The target is a DUF1934 domain-containing protein: MKIRMRNTIQFDEQLEVIDQLYDVEVHEKGDYSYLLFYNEEKEKVVIKFHGQELVMSRFSNPKTIMRFLKDSDSLAYIPTPMGMQEFIIQTNRYQVDGQKIELDYQLQNQEGHPFASYQLEITWG

The starting binder is a nanobody: QVQLQESGGGLVQPGGSLRLSCAASGTTYIPLDTGWYRQAPGKERELVASIYLGRFIGYAESVEGRFTISRDNVKNTLYLQMNSLKPEDTAMYYCRDRRRYSWGQGTQVTVSS

Backbone model:
Amino acid sequence: MKIRMRNTIQFDEQLEVIDQLYDVEVHEKGDYSYLLFYNEEKEKVVIKFHGQELVMSRFSNPKTIMRFLKDSDSLAYIPTPMGMQEFIIQTNRYQVDGQKIELDYQLQNQEGHPFASYQLEITWG
Amino acid sequence: QVQLQESGGGLVQPGGSLRLSCAASGTTYIPLDTGWYRQAPGKERELVASIYLGRFIGYAESVEGRFTISRDNVKNTLYLQMNSLKPEDTAMYYCRDRRRYSWGQGTQVTVSS
């Protein structure tokens, strides 16, 4: 079973498309669905979601956590060489339909100004 | 497919300077998340300097104040300016596209009297 993650990233005038395919395990527990895979660094990635929320955790040292809420701003905790950084996530679109997730979001600085935009499509099967 | 090619390594005396270059091809722009890593014999590969989302820059403590990472989108090239070099900086240096997990082949830096 495969997961495909296609992320279109806009920063200033630069556009990048990242399109990655991994082996995935799919689990259901309570009201949540779970997608588990290992990236090319052999770090575990867990996508925990339901129709209103998605939490992506990458088990690096330290761990990366990104939480997306359909109707609210949320936080990303991302390790950088300057230490852990906290960014505001504005989710503009979050849609789960079958084995497809569409997630459009922006990262904002602490003053609330967006500086990067993302269109993430996740499919599995 | 992103391809990375390092250059600019060599033999230098302690206190000297080198500038490493990493040319990116197979992409319209230099990747937003890039970095320089190094590996000395018998040691694990370590992060030296990186750029996150095209503008957030960080350095390993051992090189801060001496090394400067930068990018040139016109030349599609990532740089590492290395000043005040020490014997401890001797290593194979690699550039990396951190989102695509692409590595260059490396360029050797040797600091010896």
């Amino acid at each position: 079973m495969k997961i495909r993650m296609r992320n279109t990233i806009q920063f200033d005038e630069q556009l990048e498309v990242i399109d990655q395919l991994y082996d995935v395990e799919v689990h259901e527990k309570g009201d949540y669905s779970y997608l588990l895979f290992y990236n090319e660094e052999k770090e575990k990635v867990v996508i925990k979601f339901h129709g209103q929320e998605l939490v992506m955790s990458r088990f690096s040292n330290p761990k990366t956590i990104m939480r997306f809420l359909k109707d609210s701003d949320s936080l990303a905790y991302i390790p950088t060489p300057m230490g852990m950084q906290e960014f505001i996530i504005q989710t503009n679109r979050y849609q789960v339909d079958g084995q497809k997730i569409e997630l459009d979001y922006q990262l904002q600085n602490q003053e609330g100004h967006p500086f990067a935009s993302y269109q993430l499509e996740i499919t599995w099967g | 497919q992103v391809q990375l090619q390092e250059s600019g390594g060599g033999l230098v005396q302690p206190g000297g300077s080198l500038r490493l270059s990493c040319a990116a091809s197979g992409t319209t722009y230099i990747p937003l998340d890039t970095g320089w890593y190094r590996q000395a014999p018998g040691k694990e590969r370590e992060l030296v300097a990186s750029i996150y989302l095209g503008r957030f820059i960080g350095y390993a403590e051992s090189v801060e104040g001496r090394f400067t990472i930068s990018r040139d989108n016109v030349k599609n090239t990532l740089y590492l300016q290395m000043n005040s070099l020490k014997p401890e900086d001797t290593a194979m240096y690699y550039c990396r596209d951190r989102r695509r997990y692409s590595w260059g082949q490396g360029t050797q830096v040797t600091v010896s009297s």

Residues are numbered sequentially along each chain, without an antibody scheme. The site lies mostly on the target's strands and offers hydrophobic residues, including Phe11, Ile18, Phe87 and Phe115, alongside polar Gln14, Glu16 and Asn39. Target loops add acidic Glu40 and Glu41 and the stretch from Thr80 to Met82. Nothing here has been measured: every structure and every effect on binding is a model's prediction. Each variant is made from the current lead, initially the starting nanobody, and compared with it.

Would you expect I57V to destabilise the binder–target complex? No, its predicted stability stays about the same. Binder Ile57, in CDR2, only grazes target Met82, and the shorter valine grazes Pro81 and Met82. So peripheral a side chain can apparently spare a carbon. The lead is unchanged.

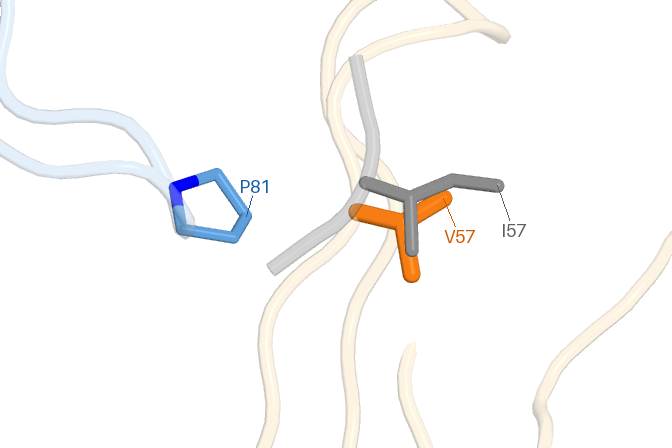
I57V beside target Pro81, with the old side chain in gray, the new one in orange and the target's residues in blue. The close-ups each come from a single predicted structure, whose polar contacts are dashed; the text follows the consensus of the predictions, so the two can differ.

Does Y101F favour binding or disfavour it? It strongly disfavours it, the model predicts. In CDR3, binder Tyr101 hydrogen-bonds to target Asn39 and rests against Asn39, Glu40 and Glu41. Phenylalanine keeps the ring but lacks the hydroxyl, and the nanobody can no longer be placed reliably, which suggests that the hydrogen bond matters.

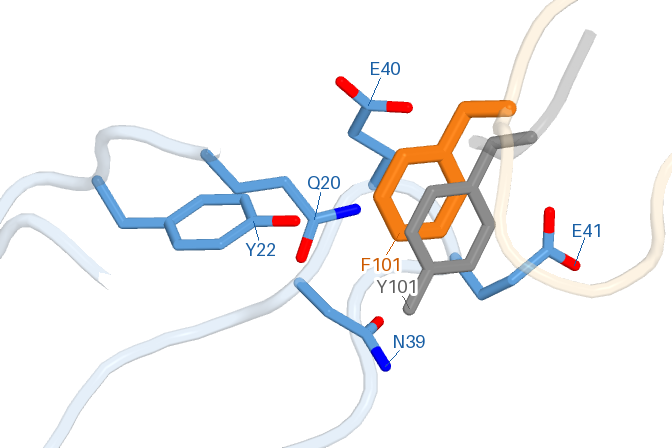
Y101F laid onto the lead's pose, with target Asn39, Glu40 and Glu41.

Is Y29Q/P31Y/Y52L a better binder, a worse binder, or equivalent? A far worse one, by prediction. In the lead, CDR1's Tyr29 lies against target Gln14, binder Pro31 skims target Gln14 and Glu16, and CDR2's Tyr52 meets target Ile78 and Thr80. The variant has no convincing bound arrangement, and we cannot tell which replacement is responsible.

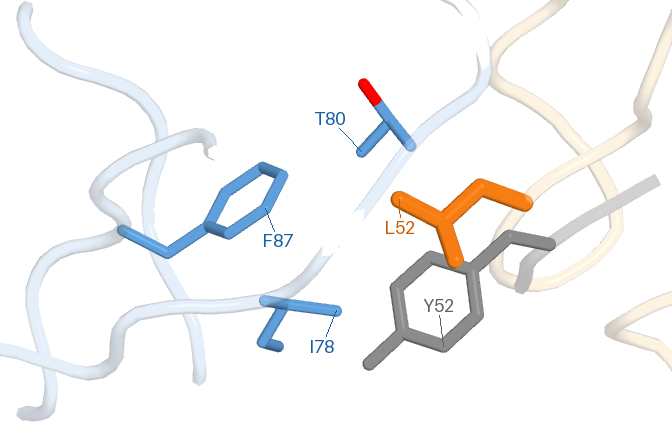
Y52L with target Ile78, Thr80 and Phe87.

Should P31H/L32Y/R99H destabilise the complex? Yes, it is predicted to do so severely. Next to Pro31 in CDR1, Leu32 contacts target Phe11, Gln14 and Glu16, its backbone hydrogen-bonding to Glu16. CDR3's Arg99 lies along target Ile9 and Ile18 and makes a backbone hydrogen bond to Gln20. Rigid rings may fit these places poorly, but there is no dependable structure to check.

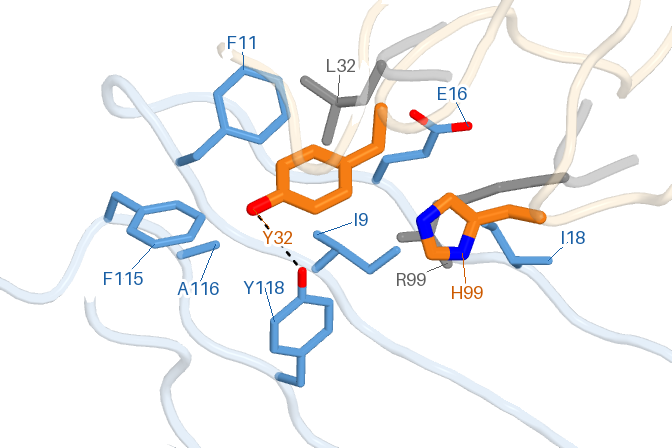
L32Y and R99H among target Ile9, Phe11, Glu16 and Ile18.

Does G54F/Y59L/R96Y help binding or hinder it? It greatly hinders predicted binding, leaving the pose uncertain. CDR3's Arg96 gives up the charge that pairs with target Glu41. In CDR2, Gly54, which brushes target Phe11, gains a bulky ring, while Tyr59 has no lasting target contact to lose. The missing salt bridge and crowding are both plausible causes.

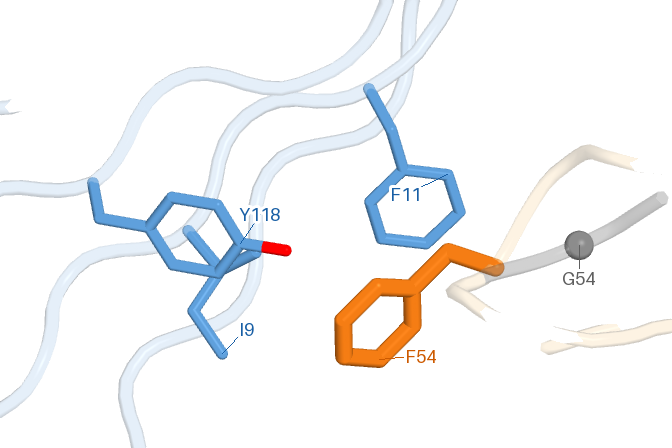
G54F near target Ile9, Phe11 and Tyr118.

How would you rate I30N: better, worse, or equivalent? Much worse in the model, which settles on no clear placement. Binder Ile30, in CDR1, hydrogen-bonds to target Gln14 through its backbone. Asparagine has the same backbone, so that contact alone does not explain the loss. Perhaps a hydrophobic side chain helps hold the loop in shape.

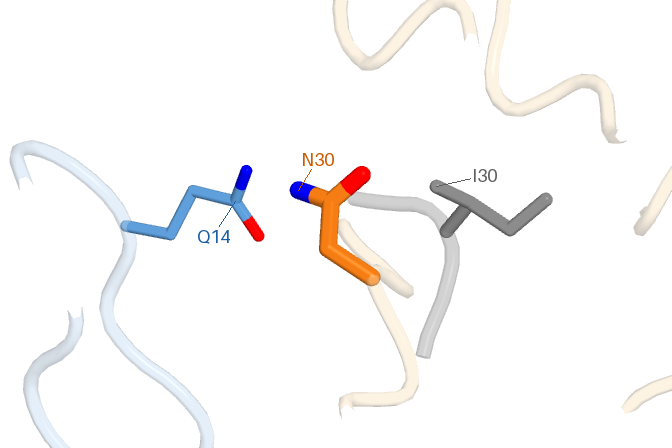
I30N beside target Gln14.

Would you expect I30L to destabilise the complex? No, computed stability is about level, and the lead stays. Leucine preserves the backbone hydrogen bond to target Gln14. Taken with the asparagine result, this suggests that hydrophobic character matters more than exact shape at binder position 30.

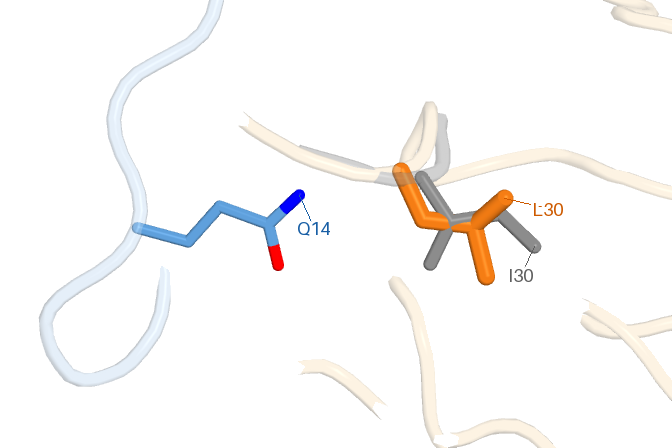
I30L beside target Gln14.

Does L53I favour binding or disfavour it? It is predicted to disfavour it heavily. Binder Leu53, in CDR2, sits against target Phe115, whereas the isoleucine variant finds no secure fit. The two are equal in size, but isoleucine branches closer to the backbone, so here shape probably counts.

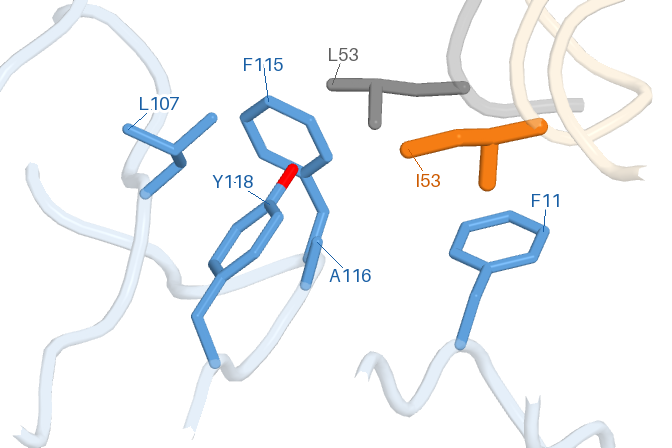
L53I among target Phe11, Leu107, Phe115 and Tyr118.

Does F56S make a better binder, a worse one, or an equivalent? A far worse one, as modelled. CDR2's Phe56 leans on target Phe115. Small, polar serine is unlikely to cover that hydrophobic surface, which may be why no trustworthy complex emerges.

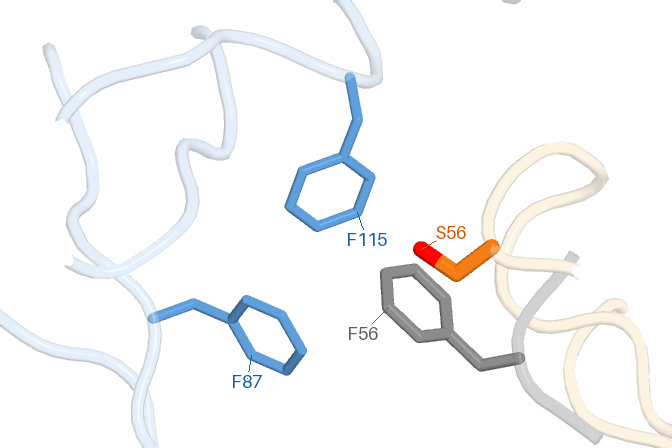
F56S with target Phe87 and Phe115.

Is P31S/L32I/F56Y likely to destabilise the complex? Yes, by prediction, though less drastically than the previous variant. In the binder it frees the backbone at Pro31, alters the branching of Leu32 beside target Phe11, and adds a hydroxyl to the ring facing target Phe115. The resulting pose is too doubtful to separate these effects.

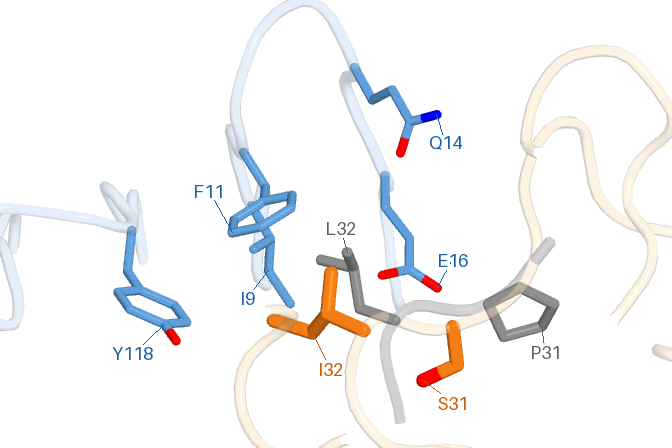
L32I and P31S near target Phe11, Gln14 and Glu16.

Does I30L/Y52W/I57V favour binding or disfavour it? It strongly favours predicted binding and becomes the current lead, carrying all three replacements forward. Where binder Tyr52 meets target Ile78 and Thr80, Trp52 spreads across Thr80, Pro81, Phe87, Leu107 and Phe115. Its broad indole ring seems well suited to this mostly hydrophobic patch. Since I30L and I57V are each neutral alone, tryptophan is the likeliest source of the gain, although it is not tried by itself.

The surrounding interface shifts too. Binder Phe56 trades target Phe115 for Phe11, which binder Leu32 releases. Binder Tyr29 leaves target Gln14, and binder Leu30 only brushes that glutamine, without the earlier hydrogen bond.

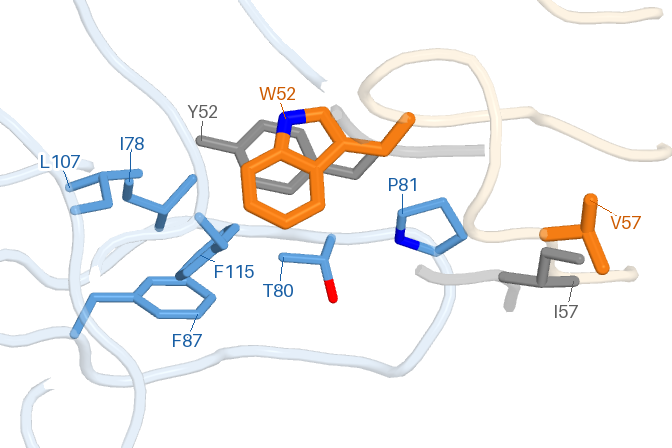
Y52W and I57V with target Ile78, Thr80, Pro81, Phe87, Leu107 and Phe115.

Against this lead, is Y29I/F56Y/R100S better, worse, or equivalent? Far worse, the model says, with no well-defined complex. CDR3's Arg100 forms a salt bridge with target Glu16, hydrogen-bonds to the Val17 backbone and lies against Ile18; serine lacks both the charge and the reach. Still, binder Phe56, against target Phe11 and Met82, also changes, as does binder Tyr29 at the fringe, so the blame cannot be assigned.

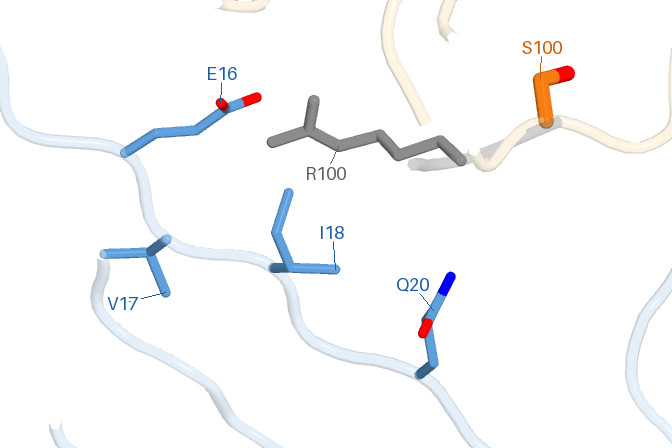
R100S laid onto the lead's pose, with target Glu16, Val17, Ile18 and Gln20.

Would you expect P31K/S50V/R55W to destabilise the complex? Yes, the predicted loss is large and the placement unreliable. In the lead, CDR2's Arg55 rests on target Phe11 and pairs with Asp12, a salt bridge that tryptophan cannot make. Binder Pro31 and Ser50 only skim target Glu16 and Pro81 respectively, but replacing them could disturb their loops.

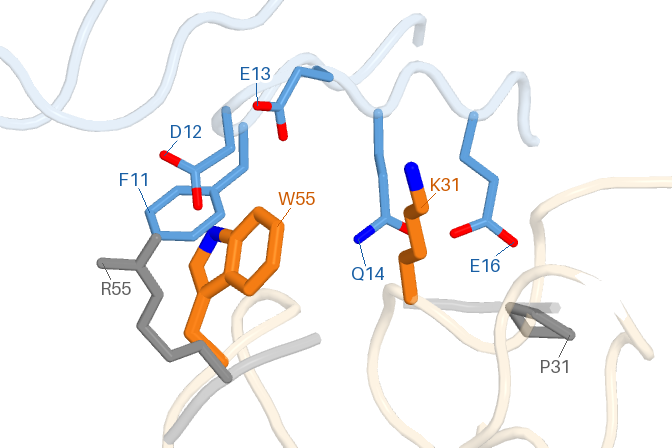
R55W and P31K laid onto the lead's pose, with target Phe11, Asp12 and Glu16.

Does F56L help binding or hinder it? It hinders it, by prediction. Binder Phe56 contacts target Phe11 and Met82; leucine keeps Met82 but exchanges Phe11 for Phe115. Binder Trp52 also loses target Leu107, while CDR1 recovers its packing against target Gln14 and Phe11. Hydrophobicity alone apparently cannot stand in for the phenyl ring.

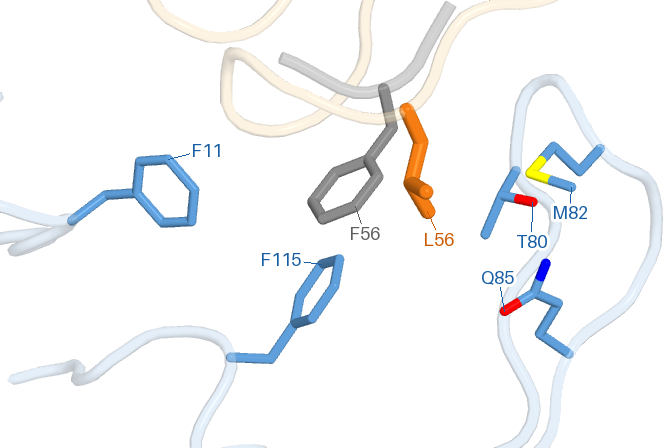
F56L among target Phe11, Met82 and Phe115.

And V57I: better binder, worse binder, or equivalent? Roughly equivalent in the model, so valine stays. Either side chain just reaches target Pro81 and Met82, and binder Leu32 loses its packing against target Glu16 at no evident cost. The exchange thus looks neutral in both directions.

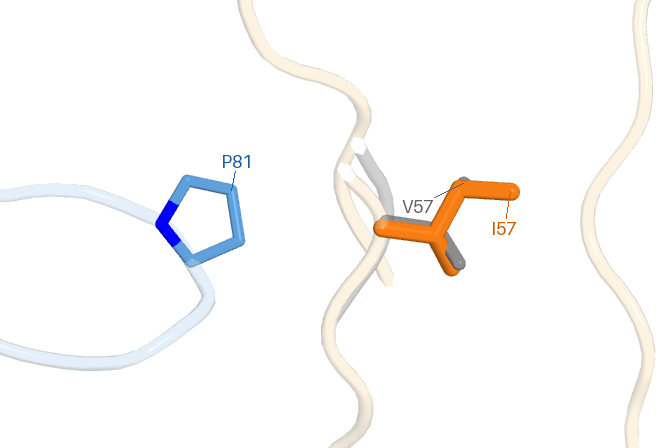
V57I beside target Pro81.

Would you expect Y29G to destabilise the complex? No, the complex is predicted to be stabilised, and this variant becomes the current lead. By now binder Tyr29 only grazes target Leu15, and glycine makes no persistent contact, so the contacts do not explain the gain. Glycine may let CDR1 adopt a more comfortable shape.

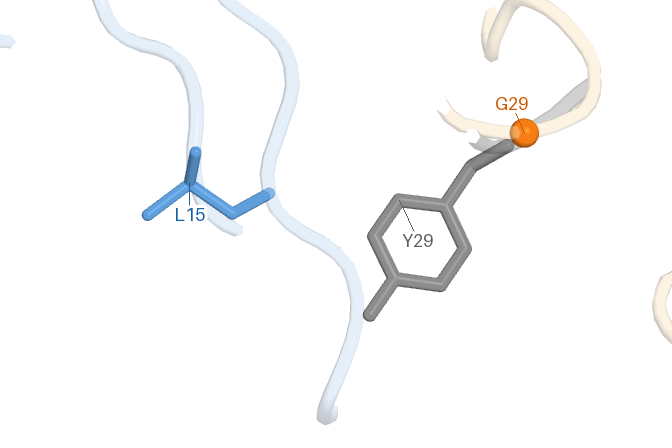
Y29G beside target Leu15.

The best design overall carries Y29G/I30L/Y52W/I57V: QVQLQESGGGLVQPGGSLRLSCAASGTTGLPLDTGWYRQAPGKERELVASIWLGRFVGYAESVEGRFTISRDNVKNTLYLQMNSLKPEDTAMYYCRDRRRYSWGQGTQVTVSS

It is predicted to bind far better than the starting nanobody, although confidence in its modelled interface is only moderate.

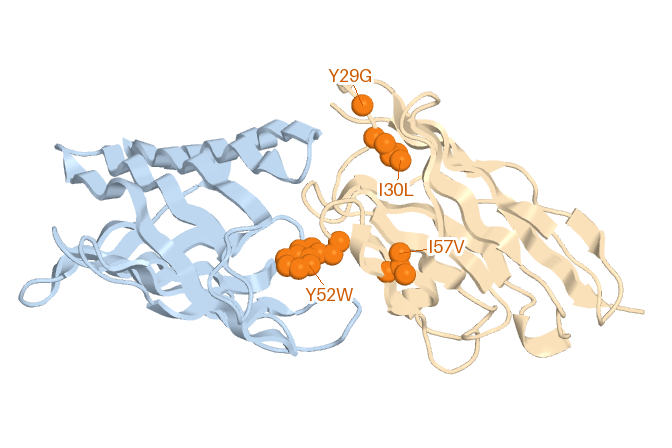
The final complex, with the target in pale blue, the binder in pale orange and the side chains that differ from the start as orange spheres.

What, then, does this target want from a binder? The predictions favour a hydrophobic CDR2 face, with tryptophan at 52 spanning the patch around target Phe87 and Leu107, leucine at 53 against target Phe11 and Phe115, and phenylalanine at 56 against target Phe11 and Met82. Toward the polar parts of the site they favour binder Tyr101, its hydroxyl intact for target Asn39.

They also support keeping binder Arg96 and Arg100 opposite target Glu41 and Glu16, along with binder Leu32, Arg55 and Arg99, although these are replaced only in combinations. Elsewhere in the binder, position 30 accepts isoleucine or leucine, 57 accepts isoleucine or valine, and 29 does better as glycine in the Trp52 background. The predictions argue against placing small polar residues at 30 or 56, changing the branching at 53, trading the ring at 56 for leucine, or removing the hydroxyl at 101.